The DprA-like DNA processing chain A of Gordonia phage Orchid presents a binder with two kinds of chemistry at one site. An exposed strand offers backbone groups in need of hydrogen-bond partners, while the surface around it mixes hydrophobic side chains with charged ones. An 87-residue minibinder has to suit both.

Target sequence: MKKILVTGSRNWTSSTLIYSAITDCIDVSKPLDYLIIEGENPRGADIIARGIAWGLGIPVLGVRAEWEKYGNRAGMIRNLAMIEMKPDIVLAFPLEDSRGTIHCMNAARKAGIQVIDYGPWPHTHGMESLL

Starting binder: SAEDRPGRREREARRMLREILRSLASDDEADDDGRRRSIATFSYVNDDGDERTIRIAEGPIDDDGRQTQIAFDEDGNEIMELTFPVR

Structure prediction before any mutation:
């Protein structure tokens, strides 16, 4: 199966761009050949991607951050767990202050995974020190 | 595929779930410290067009360095269990 990791801002609102990003990397007639992996955020790109996958019949794996167990590192640990699933591609939807999304993109790049950045502006390098 | 089996979407979802459990357990790679596995949910659309959600939980690491990954349906029934060496 082809594994597609969706990562993005909890403030992301455009369902059209996420839909186009997903459909551009799949055969829409074969939804069971794919798995969408997302971080289970109840807002933004994660929930939008889940809704799109449901409409297309694509199975979804949601990976939770364990905030009670790991505190402020939970998001980072969750992102690394998703990268350890070895997604074939990362579709990224960052906004200017998307520290978690930037971390996930950088971890994917370090693992040699293709990342497509759909963000509207360049990311600042000052955010990479947050890990 | 015989018509006396679960529908096509259910069969593929179960096959994918088994692969997901193996991937979450990750054996003998370079990361044998075994310290973290994310709690996850697996969702799919069944043959009736209904969304199903399966919860994935990690069991404890036993004295032999093995860990059990367990999947539960929406009613809390265990539907799959796989045991892996964490090393």
């Amino acid at each position: 199966m082809k594994k597609i990791l969706v990562t993005g801002s909890r403030n992301w609102t455009s369902s059209t761009l996420i839909y186009s990003a997903i459909t551009d990397c799949i055969d829409v007639s074969k939804p069971l050949d794919y798995l969408i992996i997302e971080g289970e955020n109840p807002r933004g790109a994660d929930i939008i991607a889940r809704g799109i996958a449901w409409g297309l019949g694509i199975p979804v794996l949601g990976v939770r951050a364990e905030w009670e167990k790991y505190g402020n590192r939970a998001g980072m640990i969750r992102n690394l767990a998703m990268i350890e699933m070895k997604p074939d591609i990362v579709l990224a939807f960052p906004l200017e202050d998307s520290r978690g999304t930037i971390h996930c993109m950088n971890a994917a790049r370090k693992a040699g995974i293709q990342v497509i950045d759909y963000g509207p502006w360049p990311h600042t390098h000052g955010m990479e020190s947050l890990l | 595929s015989a018509e006396d089996r679960p529908g096509r979407r259910e069969r593929e979802a179960r096959r994918m779930l088994r692969e997901i459990l193996r991937s979450l357990a990750s054996d003998d790679e370079a990361d044998d410290d075994g310290r973290r596995r994310s709690i996850a949910t697996f969702s799919y659309v069944n043959d009736d067009g209904d969304e199903r959600t399966i919860r994935i939980a990690e069991g404890p690491i036993d004295d032999d360095g093995r860990q059990t990954q367990i999947a539960f349906d929406e009613d809390g029934n265990e539907i799959m269990e796989l045991t892996f060496p964490v090393r």

All structures here are computed, and every effect on binding is judged from those predicted complexes rather than measured.

In the starting design, the binder's first strand pairs with the target's, making backbone hydrogen bonds from Ile39, Thr41 and Ser43 to target Arg64, Gly62 and Val60, respectively. Its first helix lies across target Met1, Leu32, Leu35, Pro59, Leu61 and Met85, and its second strand reaches target Trp54. Each trial mutates the best binder so far, called the baseline.

## Trial 1

Predicted binding after R9M/I39M/F42M/R55Q is weaker. In the binder, Met9 keeps the contact with target Leu32, Met39 keeps its backbone bond and adds contacts with target Arg64 and Glu66, and Gln55 grazes that same arginine. However, binder Phe42 rested on target Leu35 and Pro59, and methionine only skims this area. Losing the broad, rigid ring may outweigh the gains, which include a salt bridge from binder Arg37 to target Glu84.

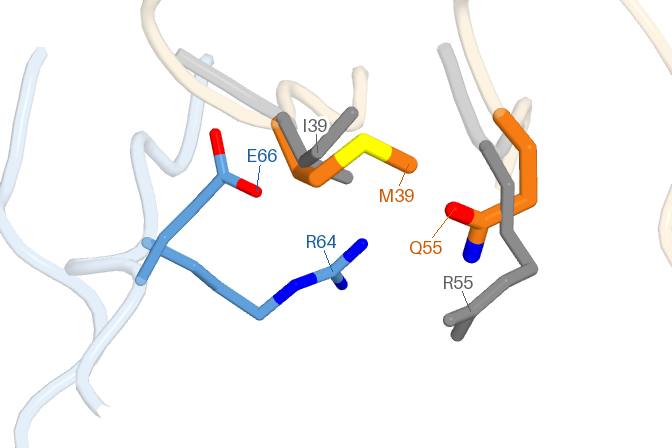
I39M and R55Q near target Arg64 and Glu66, with old side chains gray, new ones orange and target residues blue. Only one of the repeated predictions is pictured each time, with dashes for its possible hydrogen bonds; a bond that most other predictions lack is treated as absent in the text.

## Trial 2

For S23D/F42L, the computed call is worse. In the binder's helix, Asp23 trades serine's contact with target Met85 for a salt bridge to target Lys3. On its strand, Leu42 only brushes target Leu35 and Pro59. Two aliphatic replacements have now fitted more loosely than phenylalanine, although neither is tested alone.

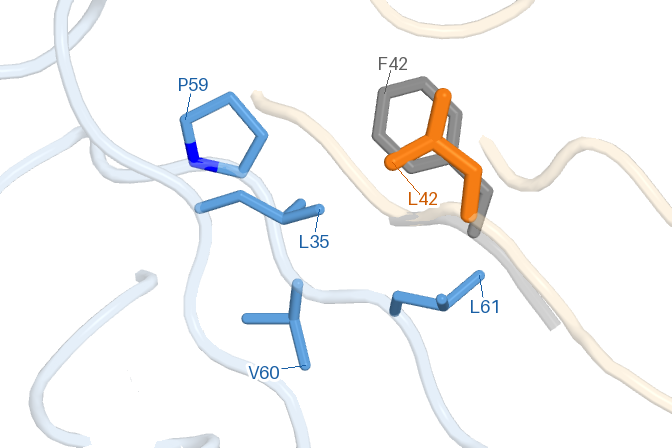
F42L beside target Leu35, Pro59, Val60 and Leu61.

## Trial 3

The S23D/R35K form is predicted to perform far worse than the baseline, and no reliable complex emerges. A charge at binder position 23 may suit the neighboring target Met85 poorly, yet the previous trial kept a defined complex with it. Binder Arg35, in a loop, has no steady contact to lose, so the contacts do not explain the size of the drop.

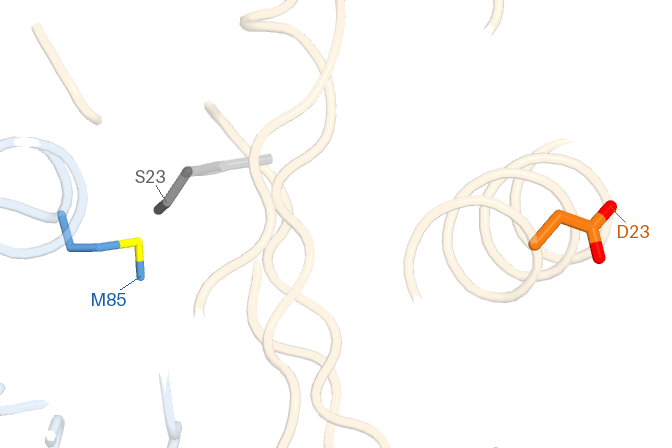
S23D overlaid on the baseline pose, beside target Met85.

## Trial 4

S26R/D31I leaves predicted binding about where it was. Neither of these binder loop positions had a steady partner. Now Arg26 grazes target Glu84, and Ile31 leans against target Lys69. Binder Glu58 also comes close to the like-charged target Glu66, which may offset any gain. The starting design remains the baseline.

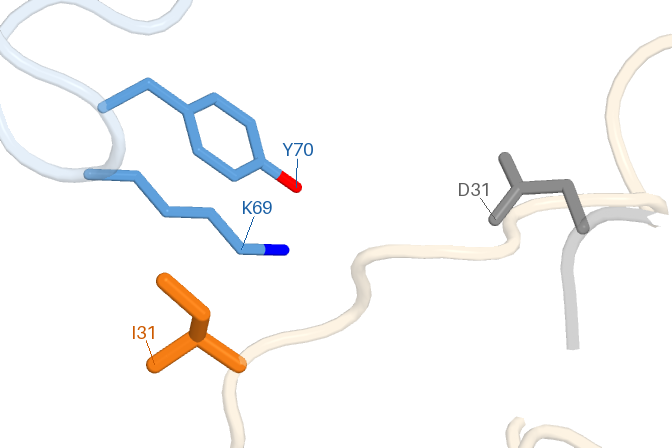
D31I near target Lys69 and Tyr70, with the old binder laid onto the new pose.

## Trial 5

Set against the baseline, the I39V/E51D variant is computed to be far inferior, with no dependable placement on the target. Each mutation removes one carbon. Binder Ile39 bonds to target Arg64 through its backbone, which valine could also do. Binder Glu51 rests its side chain on target Trp54, so the shorter aspartate, with its charge nearer the backbone, is the likelier cause.

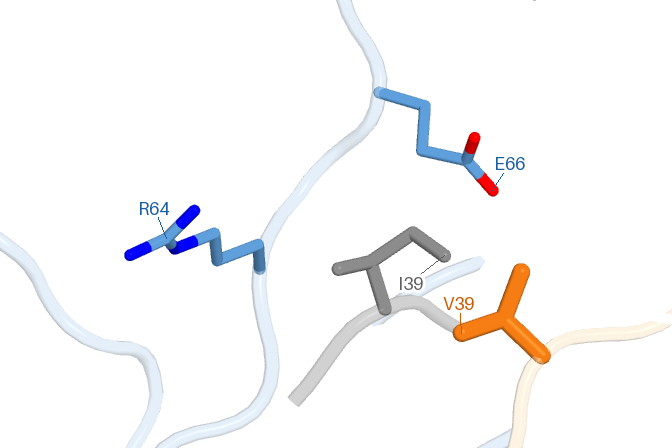
I39V overlaid on the baseline pose, near target Arg64 and Glu66.

## Trial 6

Predicted binding after I20L/S38G is far weaker, and the binder's position becomes uncertain. Binder Ile20 fits against target Leu35 and Leu61, where leucine would offer the same volume in a different shape. Binder Ser38 only skims target Arg64 and Glu66, but glycine there could loosen the strand that pairs with the target.

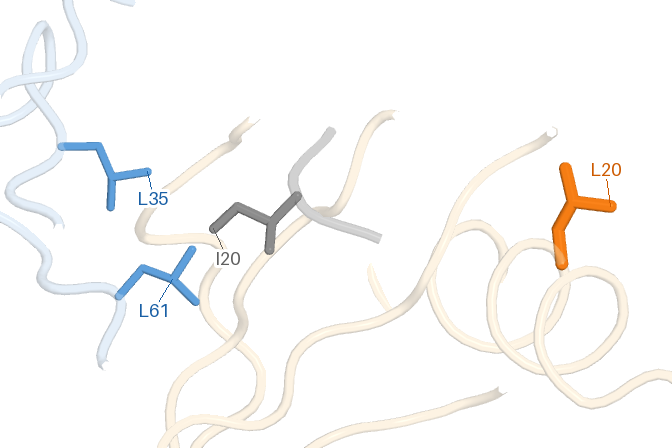
I20L overlaid on the baseline pose, beside target Leu35 and Leu61.

## Trial 7

For I20M/S23D/R36M/A40I, the prediction is far worse, with no credible docking. Two mutations alter the binder helix where it meets target Leu35, Leu61 and Met85, while binder Arg36 has no steady partner. On the pairing strand, binder Ala40 lies lightly against target Leu61, Gly62 and Val63, and isoleucine may be too bulky for that space.

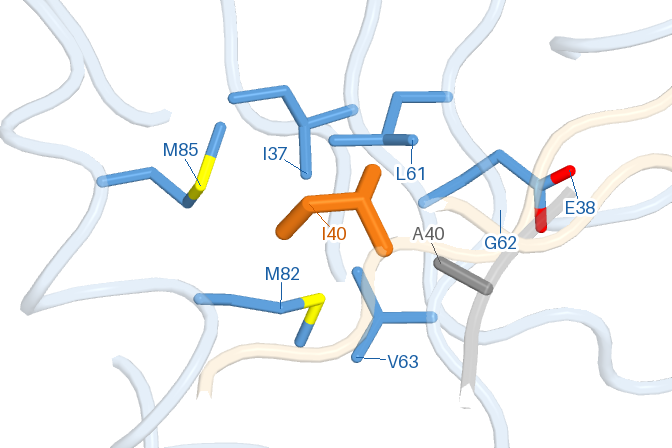
A40I overlaid on the baseline pose, with target residues including Leu61, Gly62, Val63 and Met85.

## Trial 8

The R9M/L24F/R36M/A40Y form is expected to perform far worse than the baseline, again without a trustworthy complex. Methionine at binder position 9 has already proved compatible with target Leu32. Suspicion falls more on the two new rings, which replace binder Leu24 beside target Met85 and binder Ala40 beside the target strand. Together they could crowd the interface.

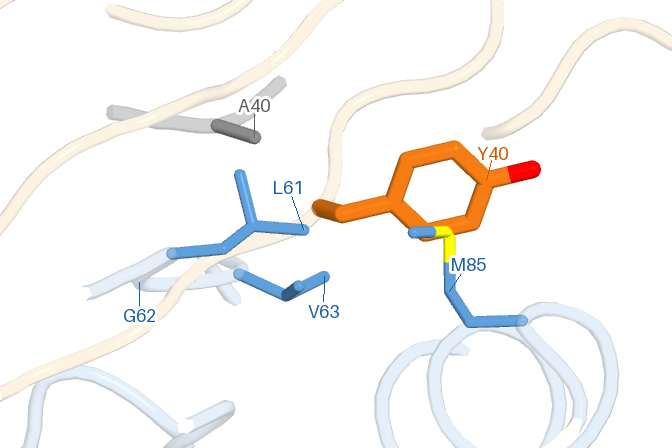
A40Y overlaid on the baseline pose, near target Leu61, Gly62, Val63 and Met85.

## Trial 9

N46D/N77R does not appreciably move predicted binding. Binder position 46, in the first strand, and position 77, in a loop, make no steady target contact before or after. The new charges presumably face solvent, and the baseline stays as it is.

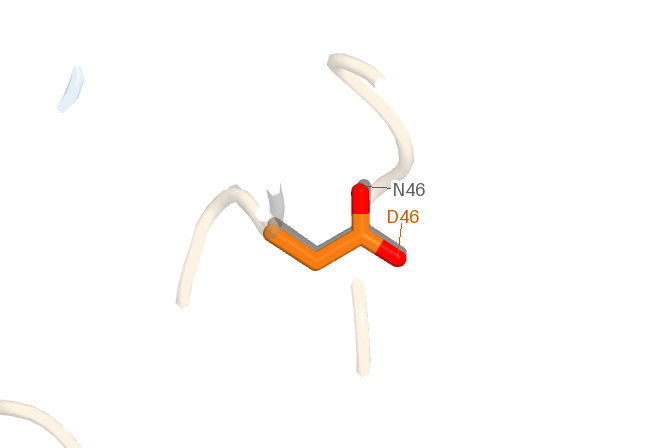
N46D, with no target residue close enough to be drawn.

## Trial 10

Set against the baseline, the E51L/T53R variant is predicted to bind better. Both mutations lie in the binder's second strand. Leu51 keeps the contact with target Trp54 but replaces a charged side chain with a hydrocarbon, a plausibly better partner for the indole ring. Arg53 brushes the same tryptophan, where threonine had no steady contact.

Binder Ser43 gives up its hydrogen bond to target Arg50 and instead touches and hydrogen-bonds to Trp54. Farther away, binder Asp31 gains a salt bridge with target Lys69. The credit cannot be divided between the mutations, and both enter the new baseline.

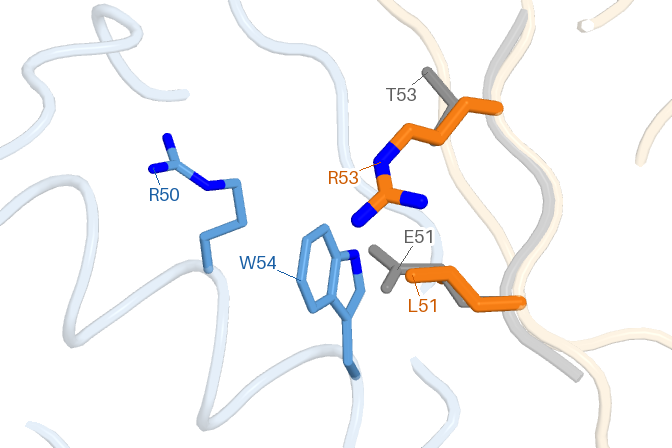
E51L and T53R beside target Arg50 and Trp54.

## Trial 11

Predicted binding after I20L/D31Y/R37Q/I39L is weaker. Binder Leu20 still contacts target Leu35 and Leu61, so leucine can fit here. The losses are polar. Binder Tyr31 exchanges the salt bridge with target Lys69 for a hydrogen bond to target Glu84, Gln37 loses arginine's salt bridge with target Glu66, and Leu39 no longer holds the backbone bond to target Arg64. This end of the interface appears to loosen, despite a new contact between binder Ala40 and target Leu61.

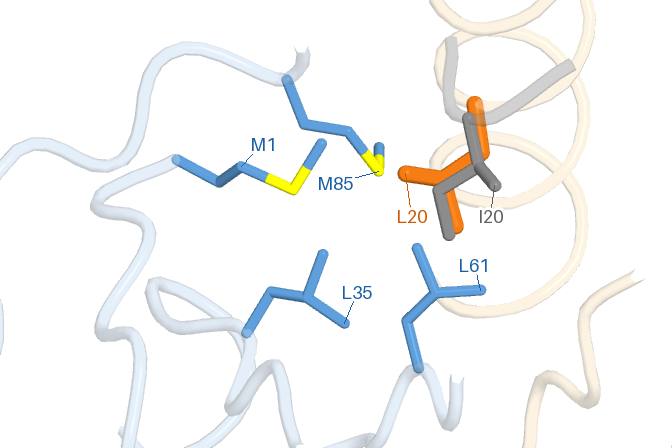
I20L among target Met1, Leu35, Leu61 and Met85.

## Trial 12

For S26N/R35W/I39W/S43V, the computed call is far worse, and the complex is left unresolved. Binder loop positions 26 and 35 have no steady contacts, but the other two belong to the pairing strand. Valine at 43 cannot make serine's side-chain hydrogen bond to target Trp54, and tryptophan at 39 could disturb the pairing with target Arg64.

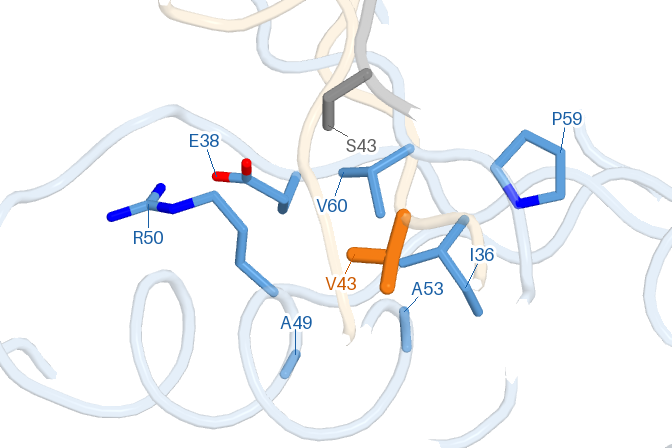
S43V overlaid on the baseline pose, with target residues including Arg50, Pro59 and Val60.

## Trial 13

The E12Q/I39V form is predicted to perform on a par with the baseline and is not carried forward. Binder Gln12 keeps its contact with target Leu32 and adds a hydrogen bond to that residue's backbone. Binder Val39 preserves the backbone bond to target Arg64. This tolerance of valine strengthens the suspicion that E51D caused the drop in trial 5, although the baseline has since changed.

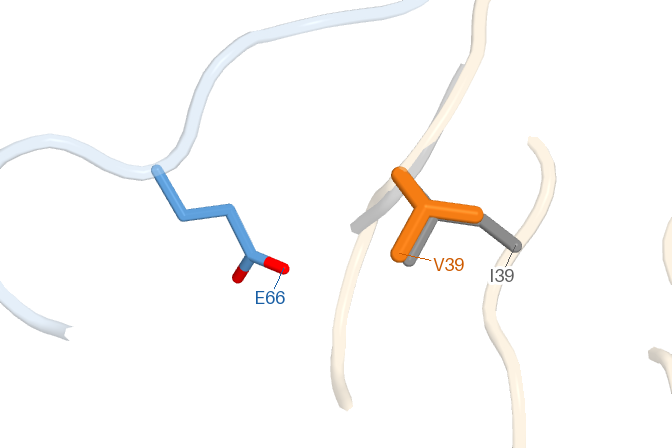
I39V near target Glu66.

## Trial 14

I20V/A40R severely impairs predicted binding, leaving no well-defined complex. Valine at binder position 20 would reach less far toward target Leu35 and Leu61. Arginine at binder position 40 puts a long, charged chain where a methyl group lay beside target Leu61, Gly62 and Val63. All three enlargements of Ala40 have accompanied large losses, though always with other mutations.

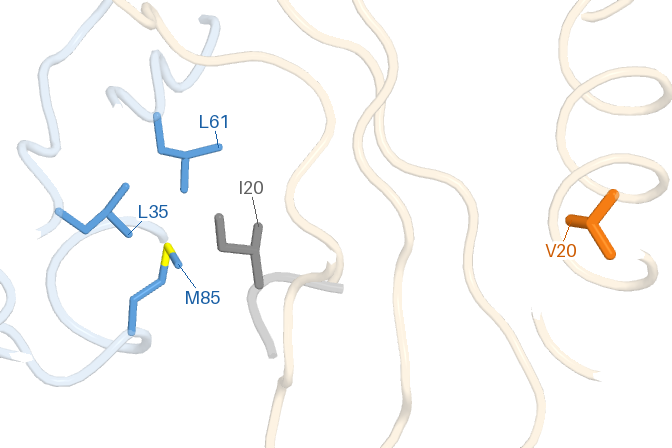
I20V overlaid on the baseline pose, near target Leu35, Leu61 and Met85.

## Trial 15

Set against the baseline, the I20E/L24N variant is computed to be far inferior, with no convincing bound arrangement. These binder residues sit one helical turn apart and cover target Leu35, Leu61 and Met85. Burying a carboxylate and an amide there would likely cost them their hydration without supplying hydrogen-bond partners.

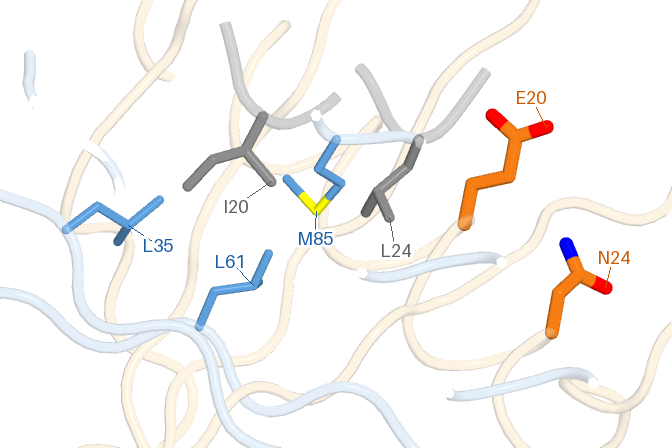
I20E and L24N overlaid on the baseline pose, facing target Leu35, Leu61 and Met85.

## Trial 16

Predicted binding after S26R/D27A/R36M/R55E is stronger, and all four mutations join the baseline. The three binder loop positions have no steady target contact before or after. In the second strand, Glu55 just reaches target Arg64, and replacing a positive charge with a negative one near that arginine may help. Binder Asp31, meanwhile, loses its salt bridge with target Lys69. The contacts explain little of the gain, which might also reflect a change in loop shape.

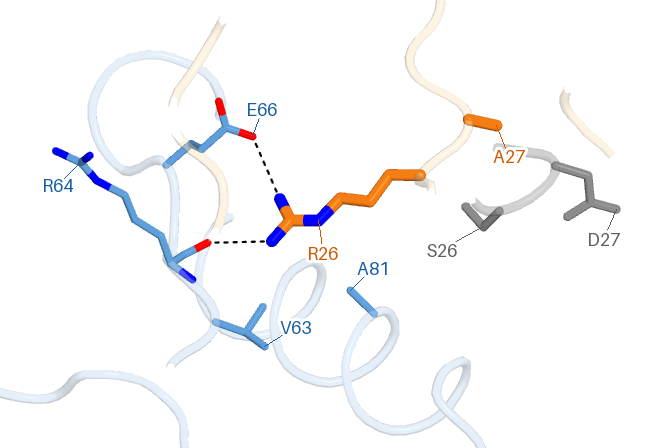
S26R and D27A near target Val63, Arg64, Glu66 and Ala81, with the old binder laid onto the new pose.

## Trial 17

For R9A/L24V/R37K/R87A, the prediction is no real difference, so the baseline stands. Binder Val24 keeps the contact with target Met85, suggesting that a smaller hydrophobic residue can serve. Binder Ala9 only grazes target Leu32 and loses arginine's hydrogen bond to the backbone of target Gly57. Binder Lys37 gives up the salt bridge with target Glu66 but also avoids the like charge of target Lys69, perhaps an even trade. Binder position 87 stays clear of the target.

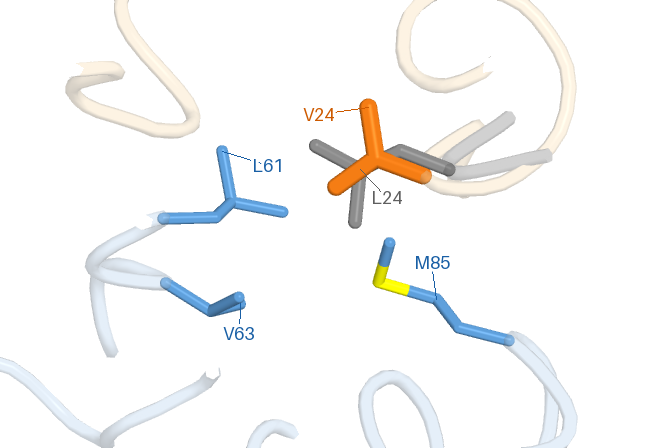
L24V beside target Leu61, Val63 and Met85.

## Trial 18

The E12I/E19I/L24E/R53E form is expected to perform far worse than the baseline, and its placement is unreliable. Isoleucines at binder positions 12 and 19 would face target Leu32 and Met1, seemingly reasonable partners. The new carboxylates are more suspect, since binder Glu24 replaces a hydrophobic contact with target Met85 and binder Glu53 falls near target Trp54.

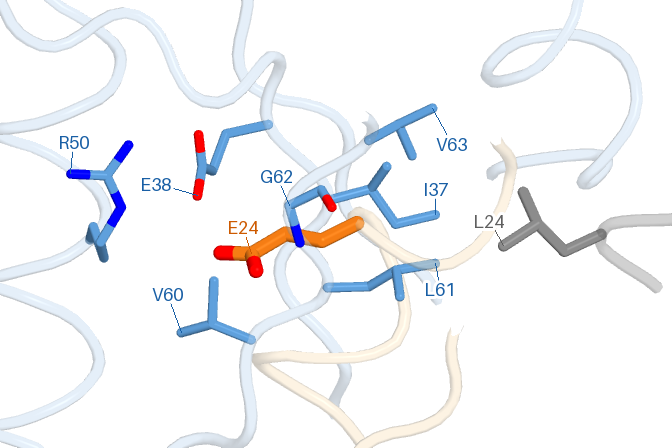
L24E overlaid on the baseline pose, with target residues including Val60, Leu61, Gly62 and Val63.

## Trial 19

E19Y/L24I/R37Q/E55P greatly impairs predicted binding, and no dependable complex is found. In the binder, Tyr19 adds bulk beside target Met1, Ile24 is a modest change beside target Met85, and Gln37 removes the charge that paired with target Glu66. Proline at binder position 55 lacks a backbone amide hydrogen and could distort the second strand, making it a plausible but unproven cause.

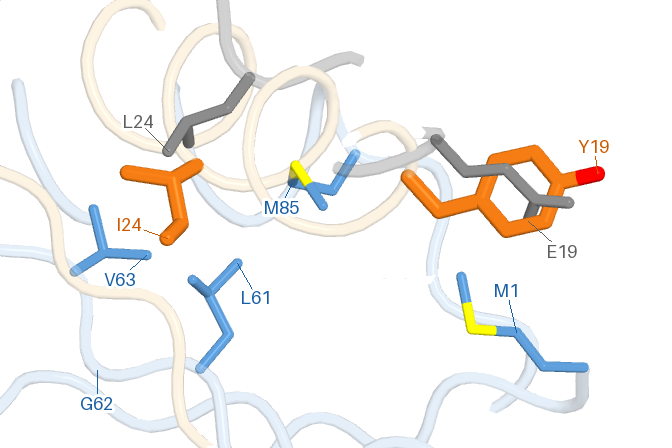
L24I and E19Y overlaid on the baseline pose, near target Met1, Leu61, Gly62, Val63 and Met85.

## The resulting design

The best design is the baseline from trial 16, which carries S26R/D27A/R36M/E51L/T53R/R55E. It is predicted to bind better than the starting design, and its interface is modelled with confidence.

Final binder: SAEDRPGRREREARRMLREILRSLARADEADDDGRMRSIATFSYVNDDGDLRRIEIAEGPIDDDGRQTQIAFDEDGNEIMELTFPVR

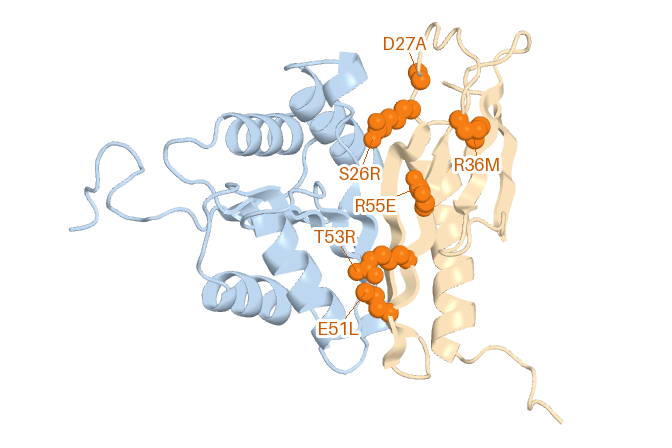
The whole final complex, with the target pale blue, the binder pale orange and side chains that differ from the start as orange spheres.

## What the target asks of a binder

The predictions favor an intact strand pairing, with binder positions 39, 41 and 43 bonded to the backbone of target Arg64, Gly62 and Val60. Along that strand they favor isoleucine or valine at 39, a small residue at 40, and phenylalanine at 42 over target Leu35 and Pro59. Target Trp54 appears best served by binder Ser43, Val45 and Leu51, with Arg53 nearby.

On the binder helix, they favor hydrophobic side chains of moderate size: Met16 against target Met1, Leu32 and Pro59, Ile20 against target Leu35 and Leu61, and leucine or valine at 24 against target Met85. Charges belong at the rim, where binder Asp28 pairs with target Lys69 and binder Arg37 with target Glu66, although an individual salt bridge can be lost without a predicted penalty.

Since every trial combines mutations, the warnings are inferences. The predictions argue against polar residues at binder positions 20 and 24, aspartate at 23 or 51, bulk at 40, loss of the ring at 42, and glycine or proline substitutions in the strands at the interface.